The target is a protein from a viral metagenome, annotated as containing a nucleotide modification associated domain, and the sequence used here may be just one domain of it. Its site is a helical surface where aromatic and aliphatic side chains lie among acidic and basic ones.

Target sequence: MNRVEQMKIVQTSALELFAKKNADYGDAFAKFGVIGVLMRIEDKIQRSLSITKNGVTLVNDEGIRDTLLDLHNYAAMALMLLDETTPVSETMIR

The binder is an antibody Fv, with residues numbered sequentially along each chain, not by an antibody scheme. Every structure and every verdict on binding here comes from computation, with no experiment behind it.

Starting design: VH: EVQLQQSGAELVRPGASVKLSCTASGFTSTSRYVHWVKQRPEQGLEWIGRINTVYGYPEYDPSFQGKATITADTSSNTAYLELSSLTSEDTAVYYCTRGIDGGYVYFEYWGQGTSVTVSS VL: DIQMTQSPASLSASVGETVTITCRASGNLYNELAWYQQKQGKSPQLLVYNANNLADGVPSRFSGSGSGTQYSLKINSLQPEDFGSYYCQHESDFLPATFGGGTKLEVK

Predicted complex (target, then binder):
């Protein structure tokens, strides 16, 4: 299986998780905008790592897959919000 | 040891404003959020909002928008809650809280509470 | 938004009894639920986080359980110091923190 196919499998899992959480929580992520989503990304990373003089370790190895799926979706959610705040002239991006 | 010390009790008149403080001491925590929680007499707990003390970025429960203003001064390890246009509904104990692991999920450290009484 | 119903609102029990307090949500909490104890006139104290992890210093007679929409706090062999109020609390990354209505645990 090549990397594009691996990515599609990961994205399918992430989409399923997003759909469940969106049904449960609605568009709550939109309330705080792109900056709020970026803060949640940083918070999620901070919670996942223990940083000591002896190195960096995972705080919760058993939950890391769900955390990474959330992070994948949070980046996508930030893009959704960014695209919504772009003026009607998306053609200006080029 | 981390301790959260809150400012003293306030007796204020309706329509006034009050600014409460919460100072961390013994702090070595990685938590960057300070949360504020309201408890009316003989009532449950209500989350007011929080501030990311690194970026100075506050977030509020919708019911406290326009009522509460949360700020922080990182040089003094102090967060503030300002309440405006006070009414009798604002009479409560106000707690500040912090978590160890970046946690707005876990309120591990609580201040002693500040009593605010709004009376004419 | 997630709605949480905590039950019972009050509970009378004797020292040595085992009690269970329940928190029910309108949607999946993904185990993002904490339990707090508040004794009369004191600040709340964290008991359980992530549904079933005991906070540091909490006696092993406390345990949290549940998943999905239903979570419970169990107190085995009640001690005199366990009487007071208990609150469940949920927060997700994008929702405001939400407390349950509380359970007052009184000595019978």
């Amino acid at each position: 299986m090549n990397r594009v196919e691996q990515m599609k499998i990961v994205q399918t899992s992430a989409l399923e998780l997003f759909a469940k959480k969106n049904a449960d929580y609605g568009d709550a992520f939109a309330k705080f905008g792109v900056i709020g989503v970026l803060m949640r990304i940083e918070d999620k990373i901070q919670r996942s790592l223990s940083i000591t003089k002896n190195g960096v370790t995972l705080v919760n190895d058993e939950g890391i897959r769900d955390t990474l799926l959330d992070l994948h979706n949070y980046a996508a959610m930030a893009l959704m919000l960014l695209d919504e705040t772009t003026p009607v002239s998306e053609t200006m991006i080029r | 040891e981390v301790q959260l010390q809150q400012s003293g009790a306030e007796l204020v008149r309706p329509g006034a404003s009050v600014k409460l403080s919460c100072t961390a001491s013994g702090f070595t925590s990685t938590s960057r959020y300070v949360h504020w929680v309201k408890q009316r007499p003989e009532q449950g707990l209500e989350w007011i909002g929080r501030i990311n003390t690194v970026y100075g970025y506050p977030e509020y429960d919708p019911s406290f928008q326009g009522k509460a203003t949360i700020t922080a001064d990182t040089s003094s390890n102090t967060a503030y809650l300002e309440l405006s246009s006070l009414t009798s509904e604002d009479t409560a104990v106000y707690y500040c809280t912090r978590g160890i692991d970046g946690g707005y999920v876990y309120f591990e450290y609580w201040g002693q509470g500040t009593s605010v009484t709004v009376s004419s | 938004d997630i709605q949480m119903t905590q039950s019972p609102a009050s509970l009378s029990a004797s020292v040595g009894e085992t009690v269970t307090i329940t928190c029910r949500a309108s949607g999946n909490l993904y185990n993002e639920l904490a339990w707090y104890q508040q004794k009369q006139g004191k600040s709340p104290q964290l008991l359980v986080y992530n549904a079933n992890n005991l906070a540091d210093g909490v006696p092993s007679r406390f345990s949290g359980s549940g998943s999905g929409t239903q979570y419970s706090l169990k107190i085995n062999s009640l001690q005199p110091e366990d009487f007071g109020s208990y609150y469940c609390q949920h927060e997700s990354d994008f929702l405001p923190a939400t407390f349950g209505g509380g359970t007052k645990l009184e000595v019978k």

Heavy-chain and light-chain residues belong to the binder. Each mutant is built on and compared with the incumbent, the best design so far, which is at first the starting design.

With serine in place of heavy-chain Asp101, in CDR-H3, the mutant ranks about the same. Neither side chain keeps a steady contact with the target, so the acid seems to matter little here. The starting design remains the incumbent.

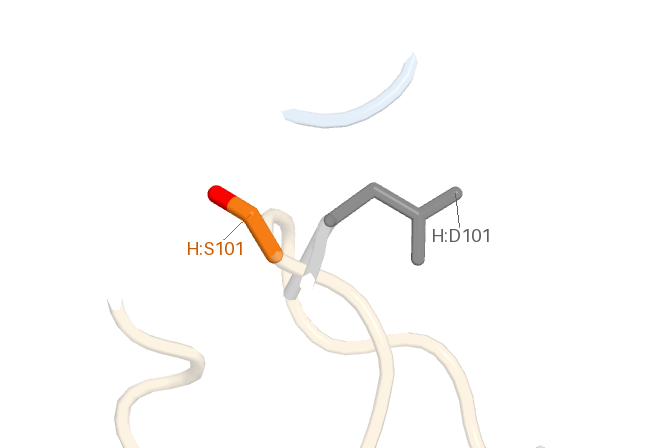
Serine in place of heavy-chain Asp101, with the old side chain gray and the new one orange; target residues, blue in the close-ups, are too distant to appear here. In every panel, a dashed line is a polar contact in that particular model; some don't hold up in repeat predictions, and the text doesn't count them.

Serine in place of heavy-chain Tyr55, in CDR-H2, weakens the modelled interaction. The tyrosine lies against the target's Met39 and Glu42 and hydrogen-bonds to that glutamate. The mutant cannot be placed reliably, but serine is probably too short to do either job. Tyr55 stays.

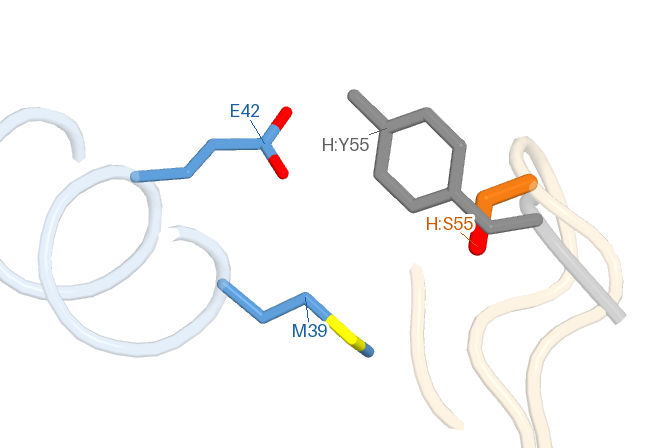
Serine in place of heavy-chain Tyr55, beside the target's Met39 and Glu42.

Histidine in place of heavy-chain Tyr55, phenylalanine in place of light-chain Tyr30 and asparagine in place of light-chain Asp93 together make a poorer predicted binder. In the incumbent, Tyr30 of CDR-L1 rests on the target's Lys21 and Tyr25 and hydrogen-bonds to its Asp24. Asp93 of CDR-L3 forms salt bridges with the target's Lys44 and Arg47 and hydrogen-bonds to its Tyr74 and, through the backbone, its Arg40. The mutant removes a hydroxyl and a charge and shrinks the ring at position 55. Its pose is uncertain, no single substitution can be blamed, and none is kept.

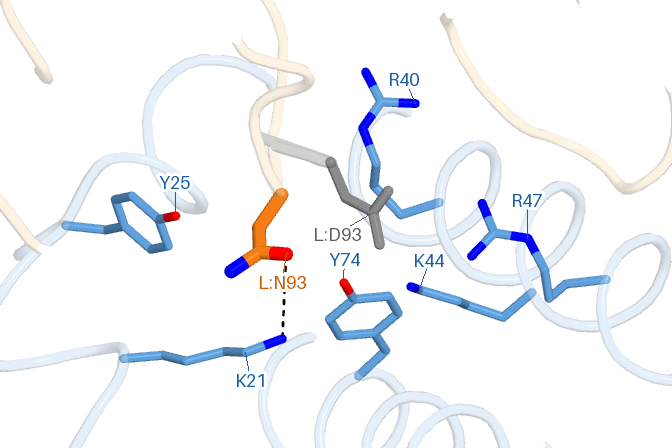
Asparagine in place of light-chain Asp93, with the target's Arg40, Lys44, Arg47 and Tyr74 among the residues drawn.

Isoleucine in place of heavy-chain Glu59, in CDR-H2, ranks worse and is dropped. The glutamate touches the target's Phe32 and forms a salt bridge with its Arg40, which also lies near heavy-chain Arg50. No dependable pose emerges, but losing an acid where positive charges meet is a plausible cause.

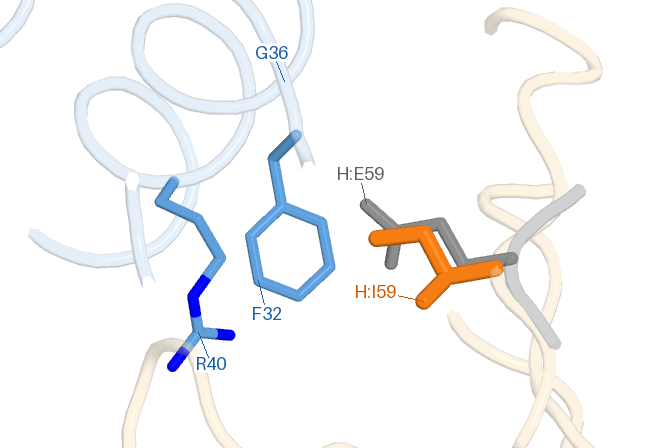
Isoleucine in place of heavy-chain Glu59, near the target's Phe32, Gly36 and Arg40.

Combining isoleucine in place of heavy-chain Arg32 with asparagine in place of both light-chain Asp93 and Phe94 brings a large predicted loss. Arg32 of CDR-H1 pairs with the target's Glu42, while Phe94 of CDR-L3 nestles among its Ala28, Phe29, Val37, Arg40, Tyr74 and Met77. A small polar amide is a poor chemical match for that mostly hydrophobic pocket. However, salt bridges are removed at the same time and the mutant's placement is unresolved, so the loss belongs to the set. The incumbent stands.

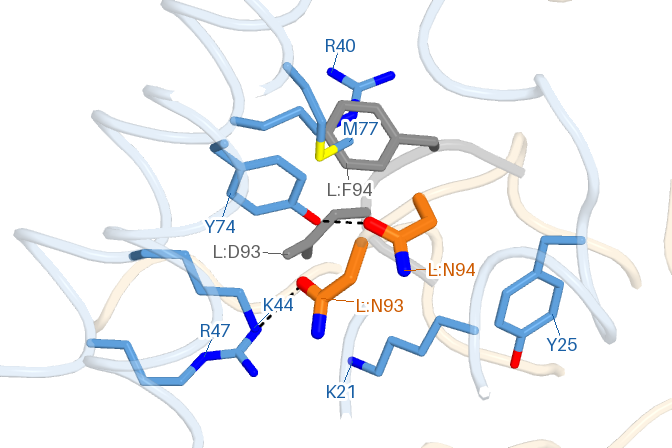
Asparagine in place of light-chain Phe94 and Asp93, with target residues including Arg40, Lys44, Arg47, Tyr74 and Met77.

With glutamate in place of heavy-chain Tyr104, in CDR-H3, the modelled interaction gets stronger. The tyrosine only grazes the target's Arg47, and the glutamate holds no steady contact, although light-chain Tyr30 now reaches the target's Lys20. An acid may suit the nearby arginines, but the contacts do not clearly explain the gain. This mutant becomes the incumbent.

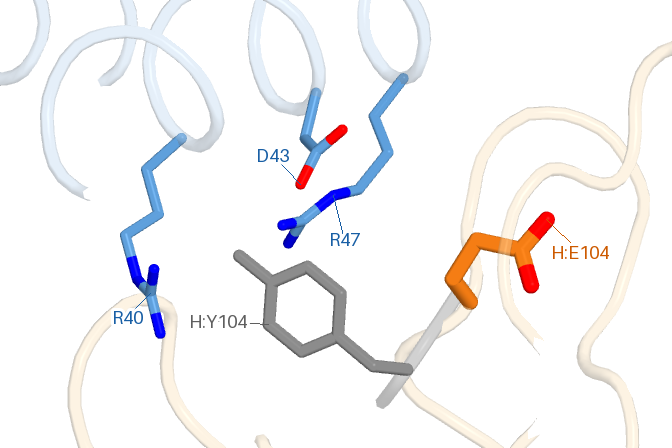
Glutamate in place of heavy-chain Tyr104, near the target's Arg40, Asp43 and Arg47.

A mutant with leucine in place of heavy-chain Arg32, isoleucine in place of heavy-chain Glu59 and glutamate in place of light-chain Asp93 ranks far worse. The heavy-chain substitutions remove the charges that pair with the target's Glu42 and Arg40. Position 93 stays acidic, though a longer side chain may fit less well by the target's Lys44, Arg47 and Tyr74. The pose is too uncertain to check this. Isoleucine at 59 is already unfavorable alone, the shares of the others are unknown, and all three are discarded.

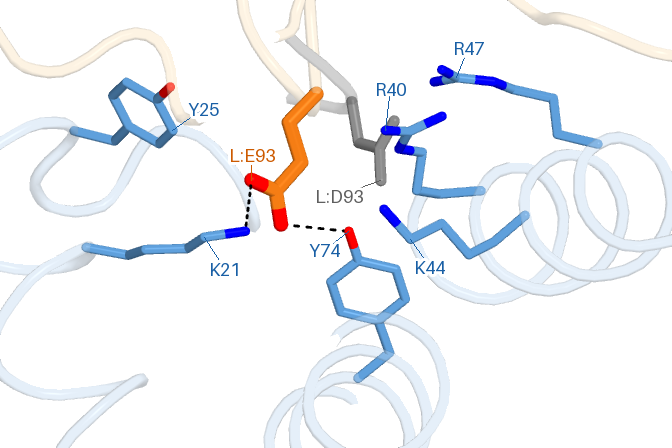
Glutamate in place of light-chain Asp93, with the target's Arg40, Lys44, Arg47 and Tyr74 among those shown.

Arginine in place of heavy-chain Val105, in CDR-H3, leaves predicted binding essentially unchanged. The valine makes only glancing contact with the target's Arg47, and the arginine brings a like charge close to it, with no evident net penalty. The incumbent keeps its valine.

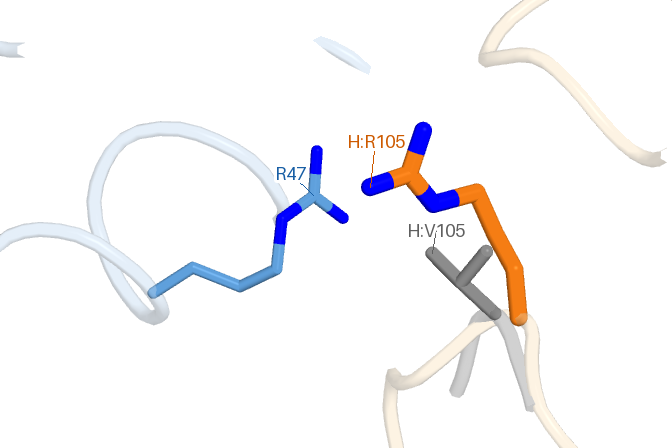
Arginine in place of heavy-chain Val105, next to the target's Arg47.

Tryptophan in place of heavy-chain Tyr33, in CDR-H1, gives a better predicted binder. The tyrosine touches and hydrogen-bonds to the target's Asp43. Tryptophan preserves the hydrogen bond and leans on the target's Met39, so the larger ring probably adds hydrophobic contact while still serving the acid. The gain comes even though light-chain Asp93 loses its salt bridge to the target's Arg47 in this model. Trp33 is carried forward.

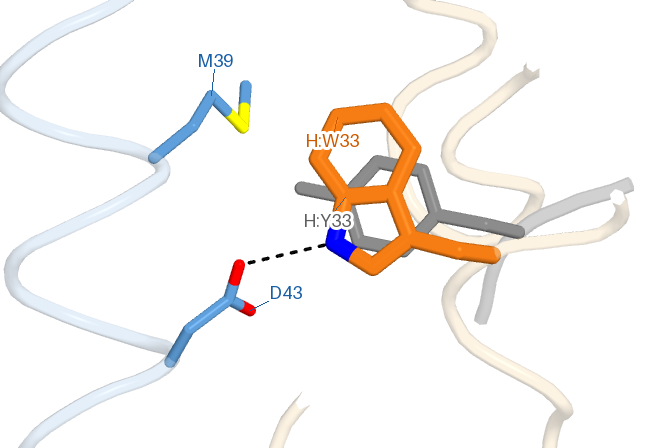
Tryptophan in place of heavy-chain Tyr33, beside the target's Met39 and Asp43.

Aspartate in place of heavy-chain Gly103, arginine in place of heavy-chain Val105 and isoleucine in place of light-chain Leu29 add up to a predicted gain. Gly103 only skims the target's Asp43 and Val105 has no steady contact in the incumbent, whereas Asp103 and Arg105 both press against the target's Arg47. Ile29, like the leucine, just brushes the target's Tyr25. Elsewhere, heavy-chain Arg32 and Trp33 settle against the target's Glu42 and Asp43, respectively, and light-chain Asp1 forms a salt bridge with its Lys31. The new acid may offset the neighboring arginines, but it is not tested alone, so the credit stays with the combination. All three substitutions enter the incumbent.

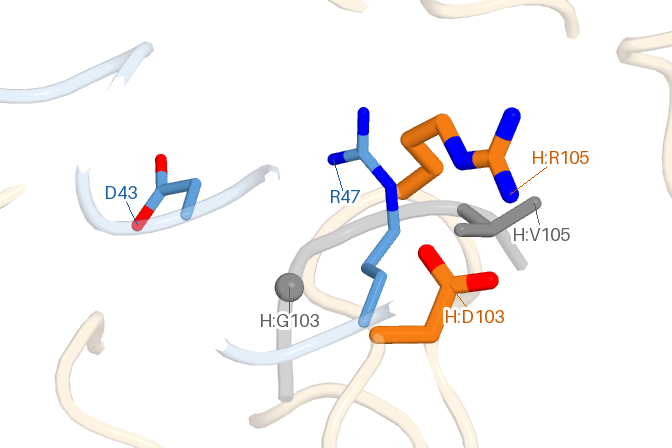
Arginine in place of heavy-chain Val105 and aspartate in place of heavy-chain Gly103, with the target's Asp43 and Arg47.

Proline in place of light-chain Gly27, in CDR-L1, is expected neither to help nor to hurt. The glycine has no lasting contact, while the proline ring meets the target's Asp24 and Tyr25. Why the added contact earns nothing is unclear, and Gly27 stays.

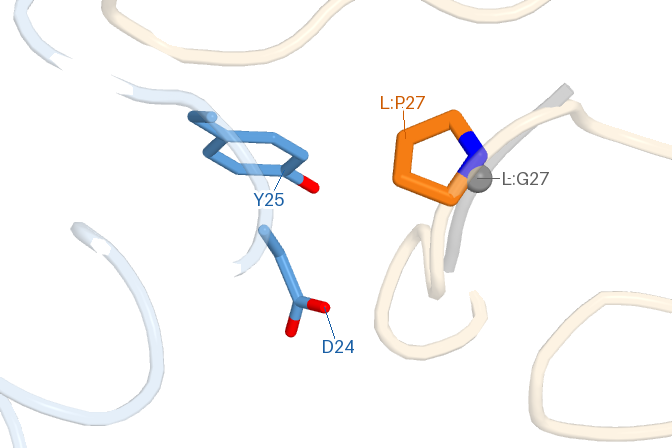
Proline in place of light-chain Gly27, beside the target's Asp24 and Tyr25.

Valine in place of light-chain Ile29 ranks level with the incumbent and is not adopted. Both side chains only graze the target's Tyr25, which suggests that their exact size matters little. A backbone-to-backbone hydrogen bond between heavy-chain Gly102 and the target's Arg47 disappears at no apparent cost.

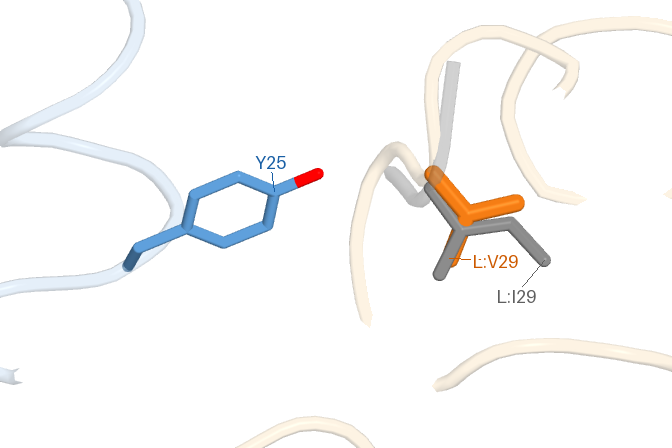
Valine in place of light-chain Ile29, near the target's Tyr25.

With asparagine in place of heavy-chain Thr30, in CDR-H1, the modelled interaction holds steady. Threonine lightly touches the target's Gln46, and asparagine adds an equally faint contact with its Ile51. Light-chain Asp1 loses its salt bridge to the target's Lys31, hinting that this pair is dispensable. The incumbent is unchanged.

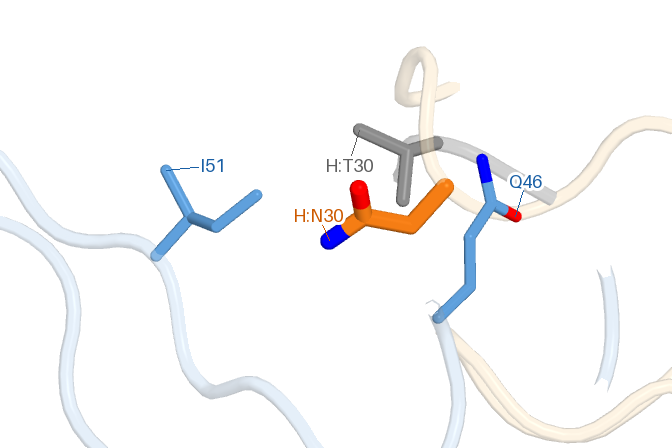
Asparagine in place of heavy-chain Thr30, near the target's Gln46 and Ile51.

Three heavy-chain substitutions, valine in place of Tyr57, leucine in place of Glu59 and asparagine in place of Gly102, make a much poorer predicted binder. Tyr57 of CDR-H2 covers the target's Ile35 and Met39, but valine reaches only Met39. Leucine still meets the target's Phe32 but cannot pair with its Arg40. Asn102 keeps the backbone bond to the target's Arg47 and adds a hydrogen bond to the backbone of its Leu49. Heavy-chain Arg32 also loosens against the target's Glu42, and light-chain Tyr30 leaves its Lys20. The losses seem to outweigh the new bond, though they cannot be apportioned, and the set is rejected.

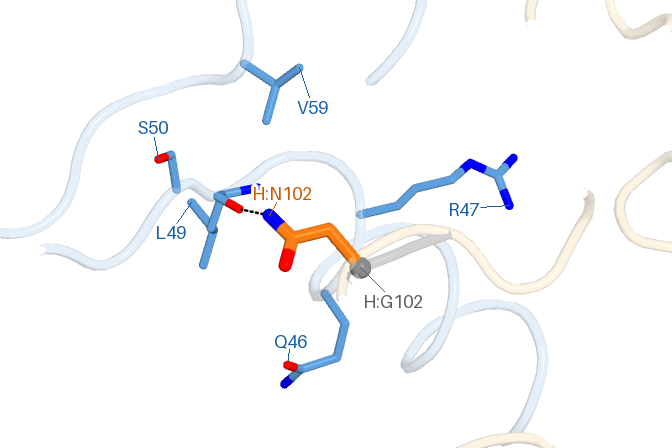
Asparagine in place of heavy-chain Gly102, with target residues including Gln46, Arg47 and Leu49.

Valine in place of light-chain Leu33, in CDR-L1, brings no appreciable predicted gain or loss. Neither residue engages the target steadily, so trimming this side chain probably leaves the interface alone. Leu33 is retained.

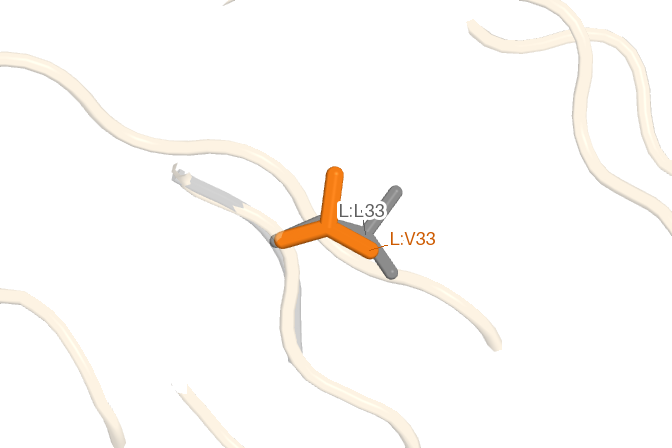
Valine in place of light-chain Leu33, with no target residue near enough to draw.

Lysine in place of heavy-chain Thr30 makes an equally good predicted binder. Where threonine skims the target's Gln46, lysine lies along it and hydrogen-bonds to the backbones of both Gln46 and Leu49. Meanwhile light-chain Ser92 loses contact with the target's Tyr25. Bonds from a flexible side chain at the rim may be worth little, and Thr30 stays.

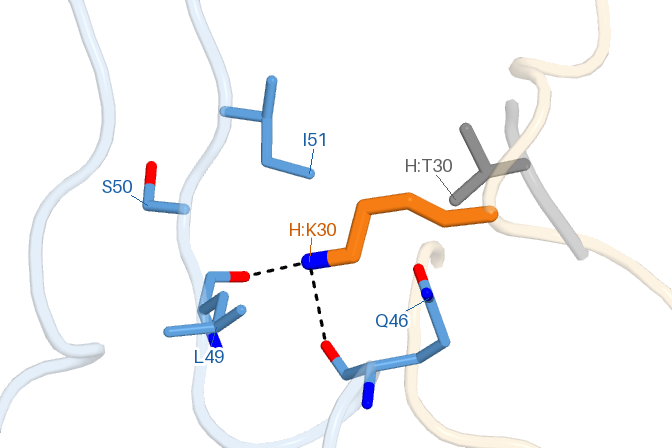
Lysine in place of heavy-chain Thr30, by the target's Gln46, Leu49, Ser50 and Ile51.

Phenylalanine in place of heavy-chain Glu59 is expected to hurt. The ring keeps contact with the target's Phe32 but gives up the salt bridge to its Arg40. That arginine pairs instead with heavy-chain Glu104 and light-chain Glu91 and Asp93, while light-chain Asp1 parts from the target's Lys31. The replacement partners apparently fail to compensate. Together with the isoleucine result, this suggests that position 59 needs its charge, and the incumbent keeps Glu59.

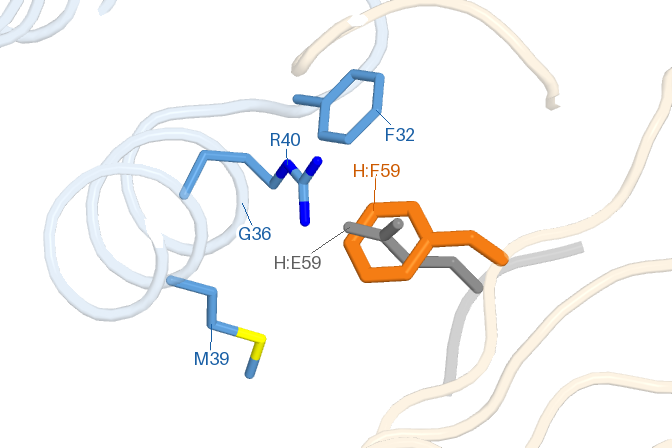
Phenylalanine in place of heavy-chain Glu59, near the target's Phe32, Gly36, Met39 and Arg40.

The best design overall carries heavy-chain Trp33, Asp103, Glu104 and Arg105 and light-chain Ile29. It ranks far better than the start, and its predicted interface is moderately confident.

Final design: VH: EVQLQQSGAELVRPGASVKLSCTASGFTSTSRWVHWVKQRPEQGLEWIGRINTVYGYPEYDPSFQGKATITADTSSNTAYLELSSLTSEDTAVYYCTRGIDGDERYFEYWGQGTSVTVSS VL: DIQMTQSPASLSASVGETVTITCRASGNIYNELAWYQQKQGKSPQLLVYNANNLADGVPSRFSGSGSGTQYSLKINSLQPEDFGSYYCQHESDFLPATFGGGTKLEVK

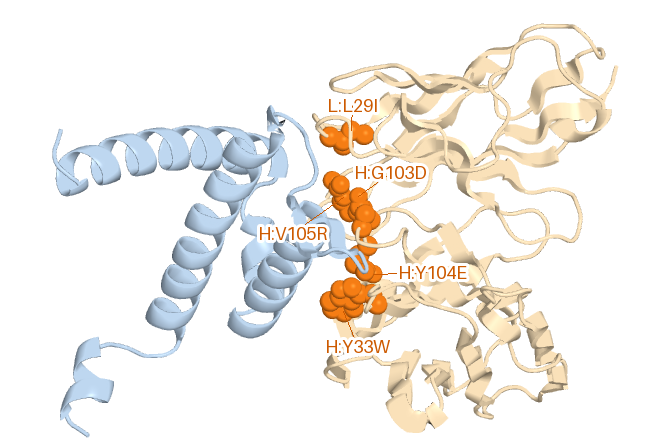
The whole final complex, with the target pale blue, the binder pale orange and the side chains that differ from the start as orange spheres.

The predictions favor a binder that meets this target's hydrophobic patches with aromatic rings and its charges with opposite ones. Around the target's Met39, they prefer large rings that can also donate a hydrogen bond: heavy-chain Trp33 to the target's Asp43 and heavy-chain Tyr55 to its Glu42. For the target's Arg40 they favor an acid at heavy-chain 59. Glutamate at heavy-chain 104 is also preferred, for less clear reasons, and heavy-chain Asp103 and Arg105 are supported only as part of a combination.

Other positions carry much of the modelled interface but are changed only in groups, all of which rank worse. The cautious choice is to keep heavy-chain Arg32 opposite the target's Glu42, heavy-chain Tyr57 over its Ile35 and Met39, light-chain Tyr30 by its Asp24 and Tyr25, light-chain Asp93 by its Lys44 and Arg47, and light-chain Phe94 in its hydrophobic pocket.

The predictions argue against a small side chain at heavy-chain 55, a hydrophobic one at heavy-chain 59, and removing several salt bridges at once. Extra contacts at the rim, from heavy-chain 30 or light-chain 27, bring no predicted benefit.